The starting design was an antibody Fv modelled against the Arc family DNA-binding protein of Periweissella beninensis. All structures were computed, so every effect on binding is a prediction, not a measurement.

Target sequence: MSDEKRFLLRLSQDLYDQISELARKDHRSVNSYIVNLLAQQLPINNFEDRHIIKQIINGASLDLVNNLVYVNGIYYRFKTDNNLSIDISANYCIVATDGNLLTLQRV

Starting design: VH: EVQLVQSGAEVKKPGESLRISCKGSGYSFTSSFPEWVRQMPGKGLEWMGDIIPKYGSITYSPSFQGHVTISADKSISTAYLQWSSLKASDTAMYYCARLSFAGNHPIIYWGQGTLVTVSS VL: DIVMTQTPLSLPVTPGEPASISCKSSQSLLSSNSNIQALTWYLQKPGQSPQLLIYWASNRASGVPDRFSGSGSGTDFTLKISRVEAEDVGVYYCQNAVGLPWTFGQGTKLEIK

Structure prediction before any mutation:
Amino acid sequence: MSDEKRFLLRLSQDLYDQISELARKDHRSVNSYIVNLLAQQLPINNFEDRHIIKQIINGASLDLVNNLVYVNGIYYRFKTDNNLSIDISANYCIVATDGNLLTLQRV
Amino acid sequence: EVQLVQSGAEVKKPGESLRISCKGSGYSFTSSFPEWVRQMPGKGLEWMGDIIPKYGSITYSPSFQGHVTISADKSISTAYLQWSSLKASDTAMYYCARLSFAGNHPIIYWGQGTLVTVSS
Amino acid sequence: DIVMTQTPLSLPVTPGEPASISCKSSQSLLSSNSNIQALTWYLQKPGQSPQLLIYWASNRASGVPDRFSGSGSGTDFTLKISRVEAEDVGVYYCQNAVGLPWTFGQGTKLEIK
């Protein structure tokens, strides 16, 4: 479960149009694309220091719209180890990392 | 039936190299998480590190980082623990363990242990 | 790294009586992404490899008798044996399983008086 904060973001029309087109090409909503872009810019240099391999994540805690998960104060992208979709009622184990991308194995 | 069989006891001298093994059967090796645990004579358990063979992901306890090497050979379902130069302080029992998530919860199996004695 | 502290370190018990072992962690073992208390208990019987007793703080592993129960949350955990039997002799370890590196408590040696 995550808490969300809502606020107004003001963008130039040109910036919005660029982001909107990129989001469309990436098969994401504009909100999802912006959130992912911001998460990628946050410092992830403490990733290895946190030793998050083998942490258990419930499927319900995954943000399937934005393709993000909040782990130890940091947003990561994720994929499954078998390319199957996430079952929100299942638990997943972090089995690999590649930068801010986590590989999840169903428990 | 899940089994973890470790290589036999070793008597070595300081400065020698050593690789001990842990061979698993009765489970998918690539879907499990081999781990190594040290128990010094008369002491408690110390987690040394693990490997996830499918991804080659290796994590060491800080106390063992740089002192041992963990590896695996998926083709023969075997995990290894290796020293390039043994010290007398490496005398201990070494267990392998395997973490699996069969049944949607953790299951941990243990090998029988490998006694390593390092003395002059 | 998470420090795991067990008390007592030595526990002599008369057969048929209860036993209780405390395990405290230096940090919370709550996995917020799964709401799991990631604390594991092991028993190492004399001359044997460790064996899993309790996973996720309170769940008995397969084949573990009902007299064993685990409880606790956050940083404070307890293993209870309702009626100690001779076969329960050995060293009990708690383990952090919330994050790497995994760490063990010092062990509690349970002995029959």

Residues are numbered sequentially along each chain. The Fv gripped target K54 between two salt bridges, from heavy-chain E35 and D50. Heavy-chain F33, I52 and Y55 gathered around target V95, while heavy-chain F101 covered target I56, C93 and V107. The first light-chain loop hydrogen-bonded to the target backbone at I56 and N58.

## Trial 1

Heavy-chain I52->V shortened a residue touching target V95, and light-chain I36->L reshaped one touching target I56. Predicted affinity decreased, and both were dropped. The variant could not be placed reliably, leaving poorer hydrophobic fit as only a possible cause.

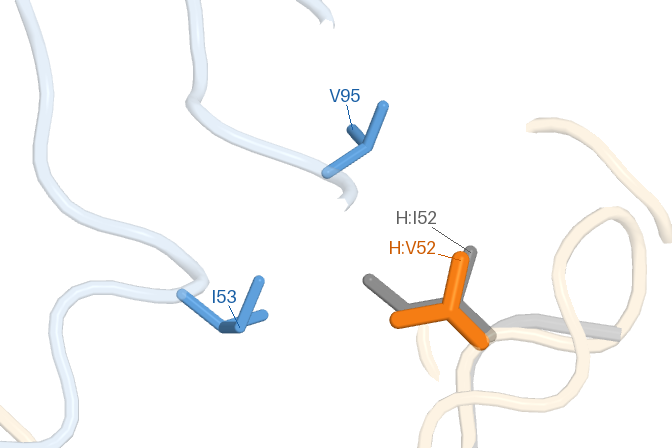
Heavy-chain I52->V near target I53 and V95, with the old side chain gray, the new one orange and target residues blue. Here and below, any dashes link polar atoms that lie close in one sampled model; the discussion ignores those that don't recur across predictions.

## Trial 2

Heavy-chain Y55->K replaced a ring lying against target V95, A96 and T103; light-chain L100->E altered a contact with target H51 and I53. The pair was predicted to bind far more weakly and was discarded. No dependable binding geometry emerged, but charged groups may have been poor substitutes for nonpolar packing.

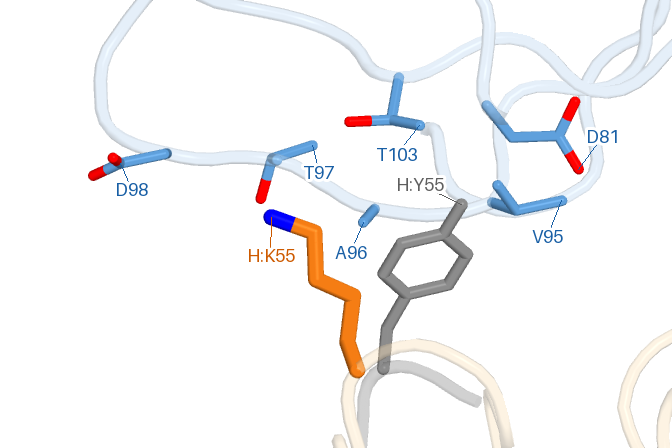
Heavy-chain Y55->K, overlaid on the earlier pose, near target V95, A96 and T103.

## Trial 3

Heavy-chain S28->N changed a residue without stable target contacts, and light-chain W102->E replaced a ring resting against target K54. The variant came out ahead in the prediction and became the best design so far.

Light-chain E102 formed another salt bridge to target K54, while heavy-chain N28 remained unengaged. Heavy-chain N104 gained a backbone hydrogen bond with target V107, although some packing elsewhere was lost. Charge pairing was the likeliest benefit, but neither mutation was tested alone.

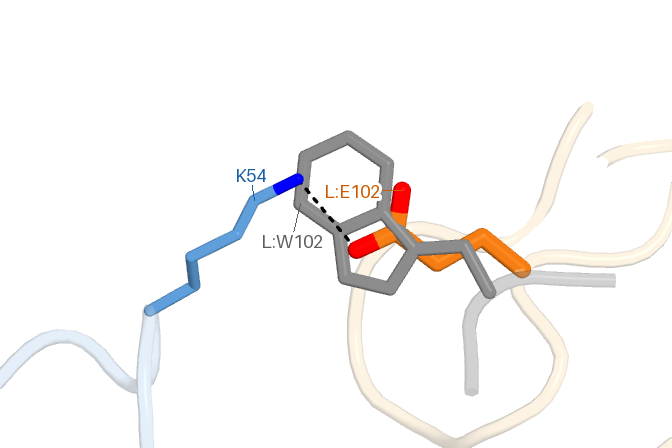
Light-chain W102->E beside target K54.

## Trial 4

Heavy-chain F101->G removed the ring covering target I56, C93 and V107, and light-chain E102->I removed the new salt-bridging group. Predicted affinity decreased sharply, so neither was kept. The modelled placement was uncertain; losing hydrophobic cover, charge pairing or both could account for the drop.

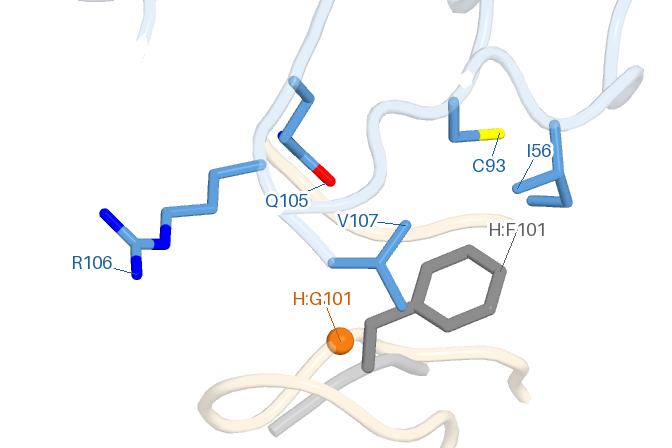
Heavy-chain F101->G near target I56, C93 and V107.

## Trial 5

Heavy-chain F101->Y added a hydroxyl to that same ring, and light-chain S31->N changed a hydrogen-bond partner of the target I56 backbone. Heavy-chain G103->N and light-chain G99->K replaced glycines lacking stable contacts. Together they were predicted to strengthen binding, and all four were carried forward.

Heavy-chain Y101 and light-chain N31 preserved their predecessors' contacts, heavy-chain N103 grazed target V107, and light-chain K99 found no lasting partner. Elsewhere, hydrogen bonds appeared to target Q55 and Q105, one to Y70 disappeared, and light-chain W56 met target I56. The benefit may have come from several small adjustments.

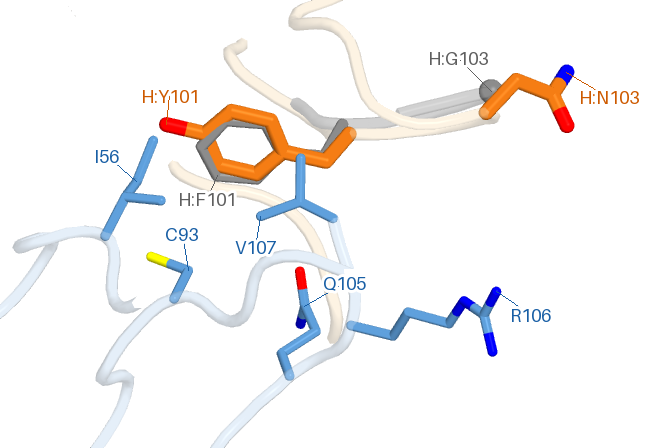
Heavy-chain F101->Y and G103->N near target I56, C93 and V107.

## Trial 6

Heavy-chain Y101->W enlarged the ring over target I56, C93 and V107, and heavy-chain N104->F replaced a residue hydrogen-bonded to target N91 and V107. Heavy-chain L99->M and light-chain L100->M changed leucines that brushed target K54. This combination was expected to be a much weaker binder and was rejected.

Heavy-chain W101 covered the same residues and light-chain M100 leaned on target K54, but heavy-chain F104 lost both hydrogen bonds. The bond to target Q105 also vanished. Lost polar contacts were a plausible cause, though no single mutation could be blamed.

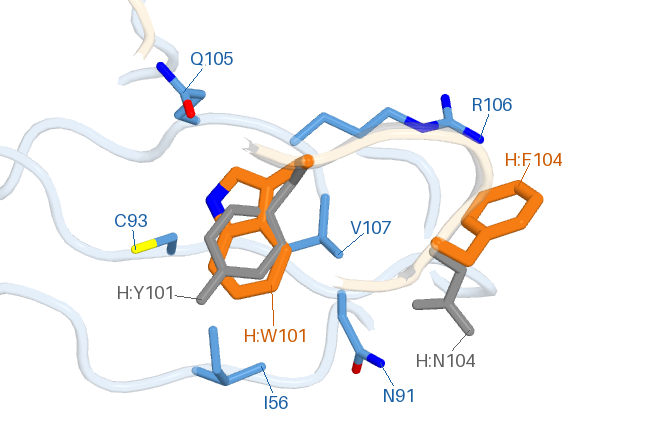
Heavy-chain Y101->W and N104->F near target I56, N91, C93 and V107.

## Trial 7

Heavy-chain F33->P replaced a ring contacting target K54, C93 and V95. It fell far behind in the prediction, and the phenylalanine stayed. No reliable complex was obtained. Proline probably could not span the lysine and the hydrophobic patch, and may also have distorted the loop.

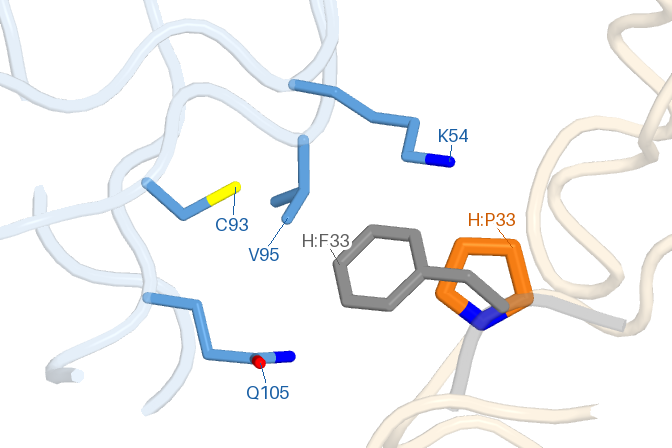
Heavy-chain F33->P, overlaid on the earlier pose, near target K54, C93 and V95.

## Trial 8

Heavy-chain I52->F and S57->T enlarged two neighbors of target V95, the first in firm contact and the second marginal. Predicted affinity increased, making this the best design so far.

Heavy-chain F52 reached target Q105 as well as V95. Heavy-chain T57 rested against target I53 and hydrogen-bonded to the V95 backbone, a double role suited to threonine's methyl and hydroxyl. Fuller packing here apparently outweighed some lost light-chain contacts.

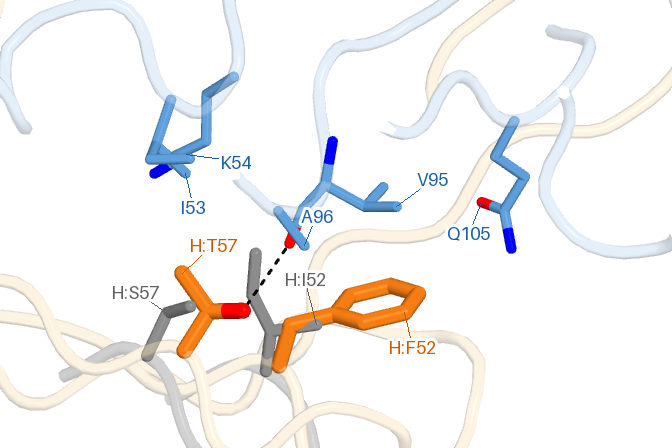
Heavy-chain I52->F and S57->T near target I53, V95 and Q105.

## Trial 9

Heavy-chain S31->N changed a residue skimming target D81 and Q105, and light-chain V98->P one skimming target Q55. Predicted affinity was essentially unchanged, and neither was retained. Heavy-chain N31 hydrogen-bonded to target Q105 and light-chain P98 contacted target K54, showing that added contacts need not bring a net gain.

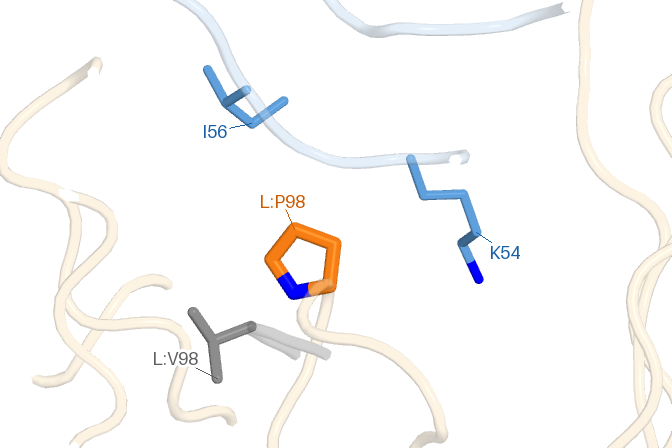
Light-chain V98->P near target K54 and I56, with the old binder overlaid on the new pose.

## Trial 10

Heavy-chain H105->K altered a glancing contact with target V107. The variant came out about level in the prediction and was set aside. Lysine made the same faint contact, suggesting a peripheral position.

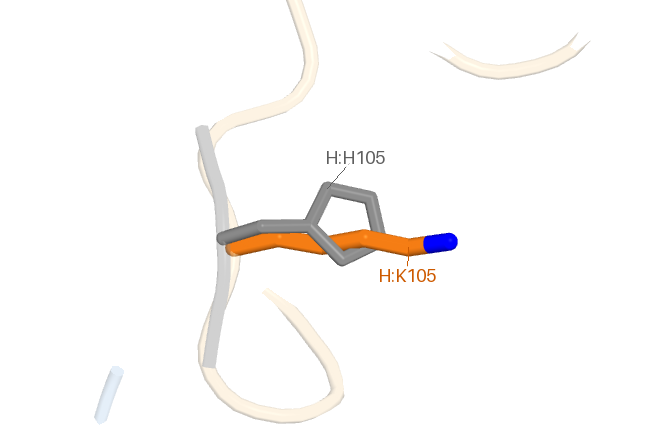
Heavy-chain H105->K, with no target residue close enough to draw.

## Trial 11

Light-chain A38->E put an acid where there had been no stable target contact. Binding was predicted to stay about the same, so alanine remained. The glutamate just reached target I56. Light-chain W56 regained its packing while light-chain S34 and L100 lost contacts, changes that may have cancelled out.

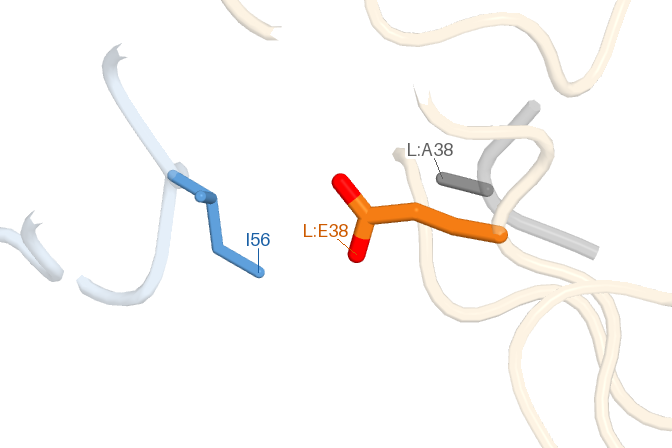
Light-chain A38->E near target I56.

## Trial 12

Heavy-chain I58->W enlarged another residue with no persistent target partner. The mutation was predicted to weaken binding and was dropped. Tryptophan reached target Q40 and R50, outside the main site, but these contacts did not explain the decline.

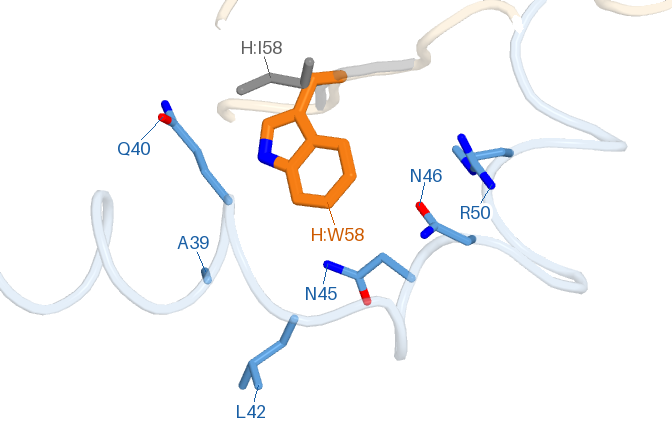
Heavy-chain I58->W near target Q40 and R50, with the old binder overlaid on the new pose.

## Trial 13

Heavy-chain F52->Q exchanged the ring against target V95 and Q105 for an amide. Predicted affinity decreased, and the ring was kept. Glutamine held only V95, and heavy-chain T57 lost its hydrogen bond to the target backbone. Consistent with trials 1 and 8, this position seemed to favor hydrophobic bulk.

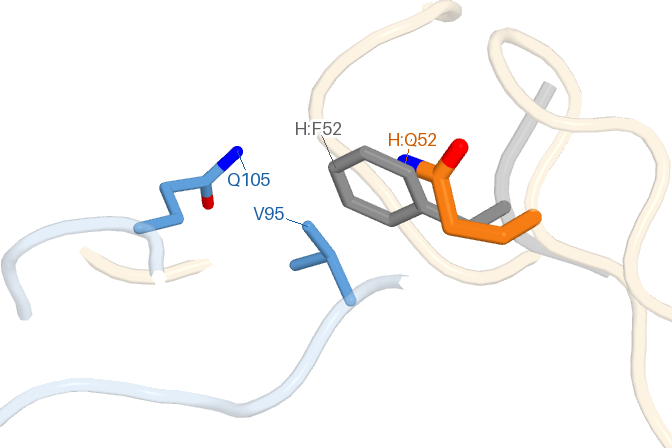
Heavy-chain F52->Q near target V95 and Q105.

## Trial 14

Heavy-chain T57->A trimmed the residue engaging target I53 and the V95 backbone, while heavy-chain H105->G removed a side chain grazing target V107. The pair came out behind in the prediction and was not adopted. Alanine made only faint contacts, and heavy-chain N104 lost its bond to target N91. The missing hydroxyl or a loop loosened by glycine could have been responsible.

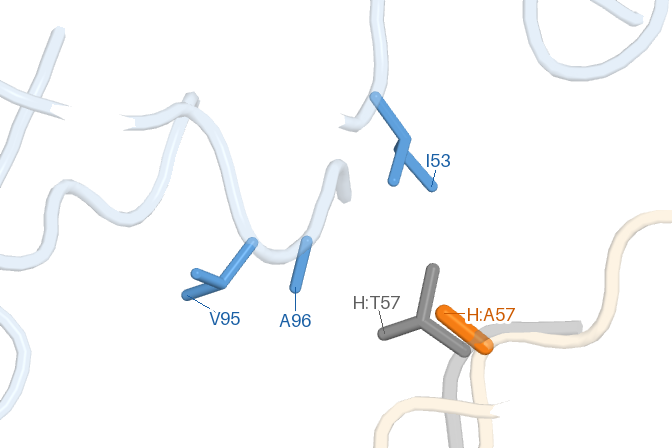
Heavy-chain T57->A near target I53, V95 and A96.

## Trial 15

Heavy-chain P34->T replaced a proline that made no stable target contact. The variant was predicted to bind more tightly and was kept.

Threonine did not engage the target either. Light-chain N33 and W56 regained contacts with target Q55 and I56, respectively, while heavy-chain F33 lost target C93. An indirect change in loop conformation was possible, but the contacts did not settle the cause.

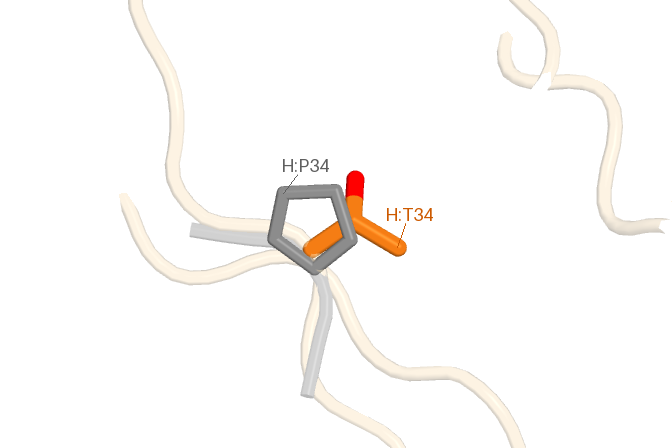
Heavy-chain P34->T, with no target residue close enough to draw.

## The resulting design

Trial 15 gave the best design overall, predicted to bind far more tightly than the start. It carried heavy-chain S28->N, P34->T, I52->F, S57->T, F101->Y and G103->N, with light-chain S31->N, G99->K and W102->E. In this model, light-chain K99 also formed a salt bridge with target D49.

Final design: VH: EVQLVQSGAEVKKPGESLRISCKGSGYNFTSSFTEWVRQMPGKGLEWMGDIFPKYGTITYSPSFQGHVTISADKSISTAYLQWSSLKASDTAMYYCARLSYANNHPIIYWGQGTLVTVSS VL: DIVMTQTPLSLPVTPGEPASISCKSSQSLLNSNSNIQALTWYLQKPGQSPQLLIYWASNRASGVPDRFSGSGSGTDFTLKISRVEAEDVGVYYCQNAVKLPETFGQGTKLEIK

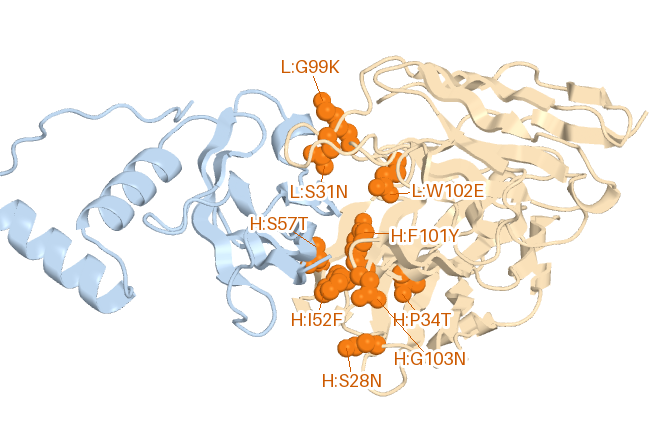
The final complex, with the target pale blue, the binder pale orange and side chains that differ from the start as orange spheres.

## What this target wants

The predictions favored acids around target K54, at heavy-chain 35 and 50 and light-chain 102. They favored aromatic rings at heavy-chain 33, 52 and 55 around target V95, and phenylalanine or tyrosine at heavy-chain 101 over target I56, C93 and V107. Small polar residues completed the interface: heavy-chain T57 and N104 bonded to the target backbone at V95 and V107, and light-chain N31, N33 and S34 did so at I56 and N58.

The changes to avoid, judging partly from combined mutations, were removing those rings, making heavy-chain 57 or 104 or light-chain 102 nonpolar, and adding bulk at heavy-chain 58. Extra contacts at the rim were no guarantee of higher predicted affinity.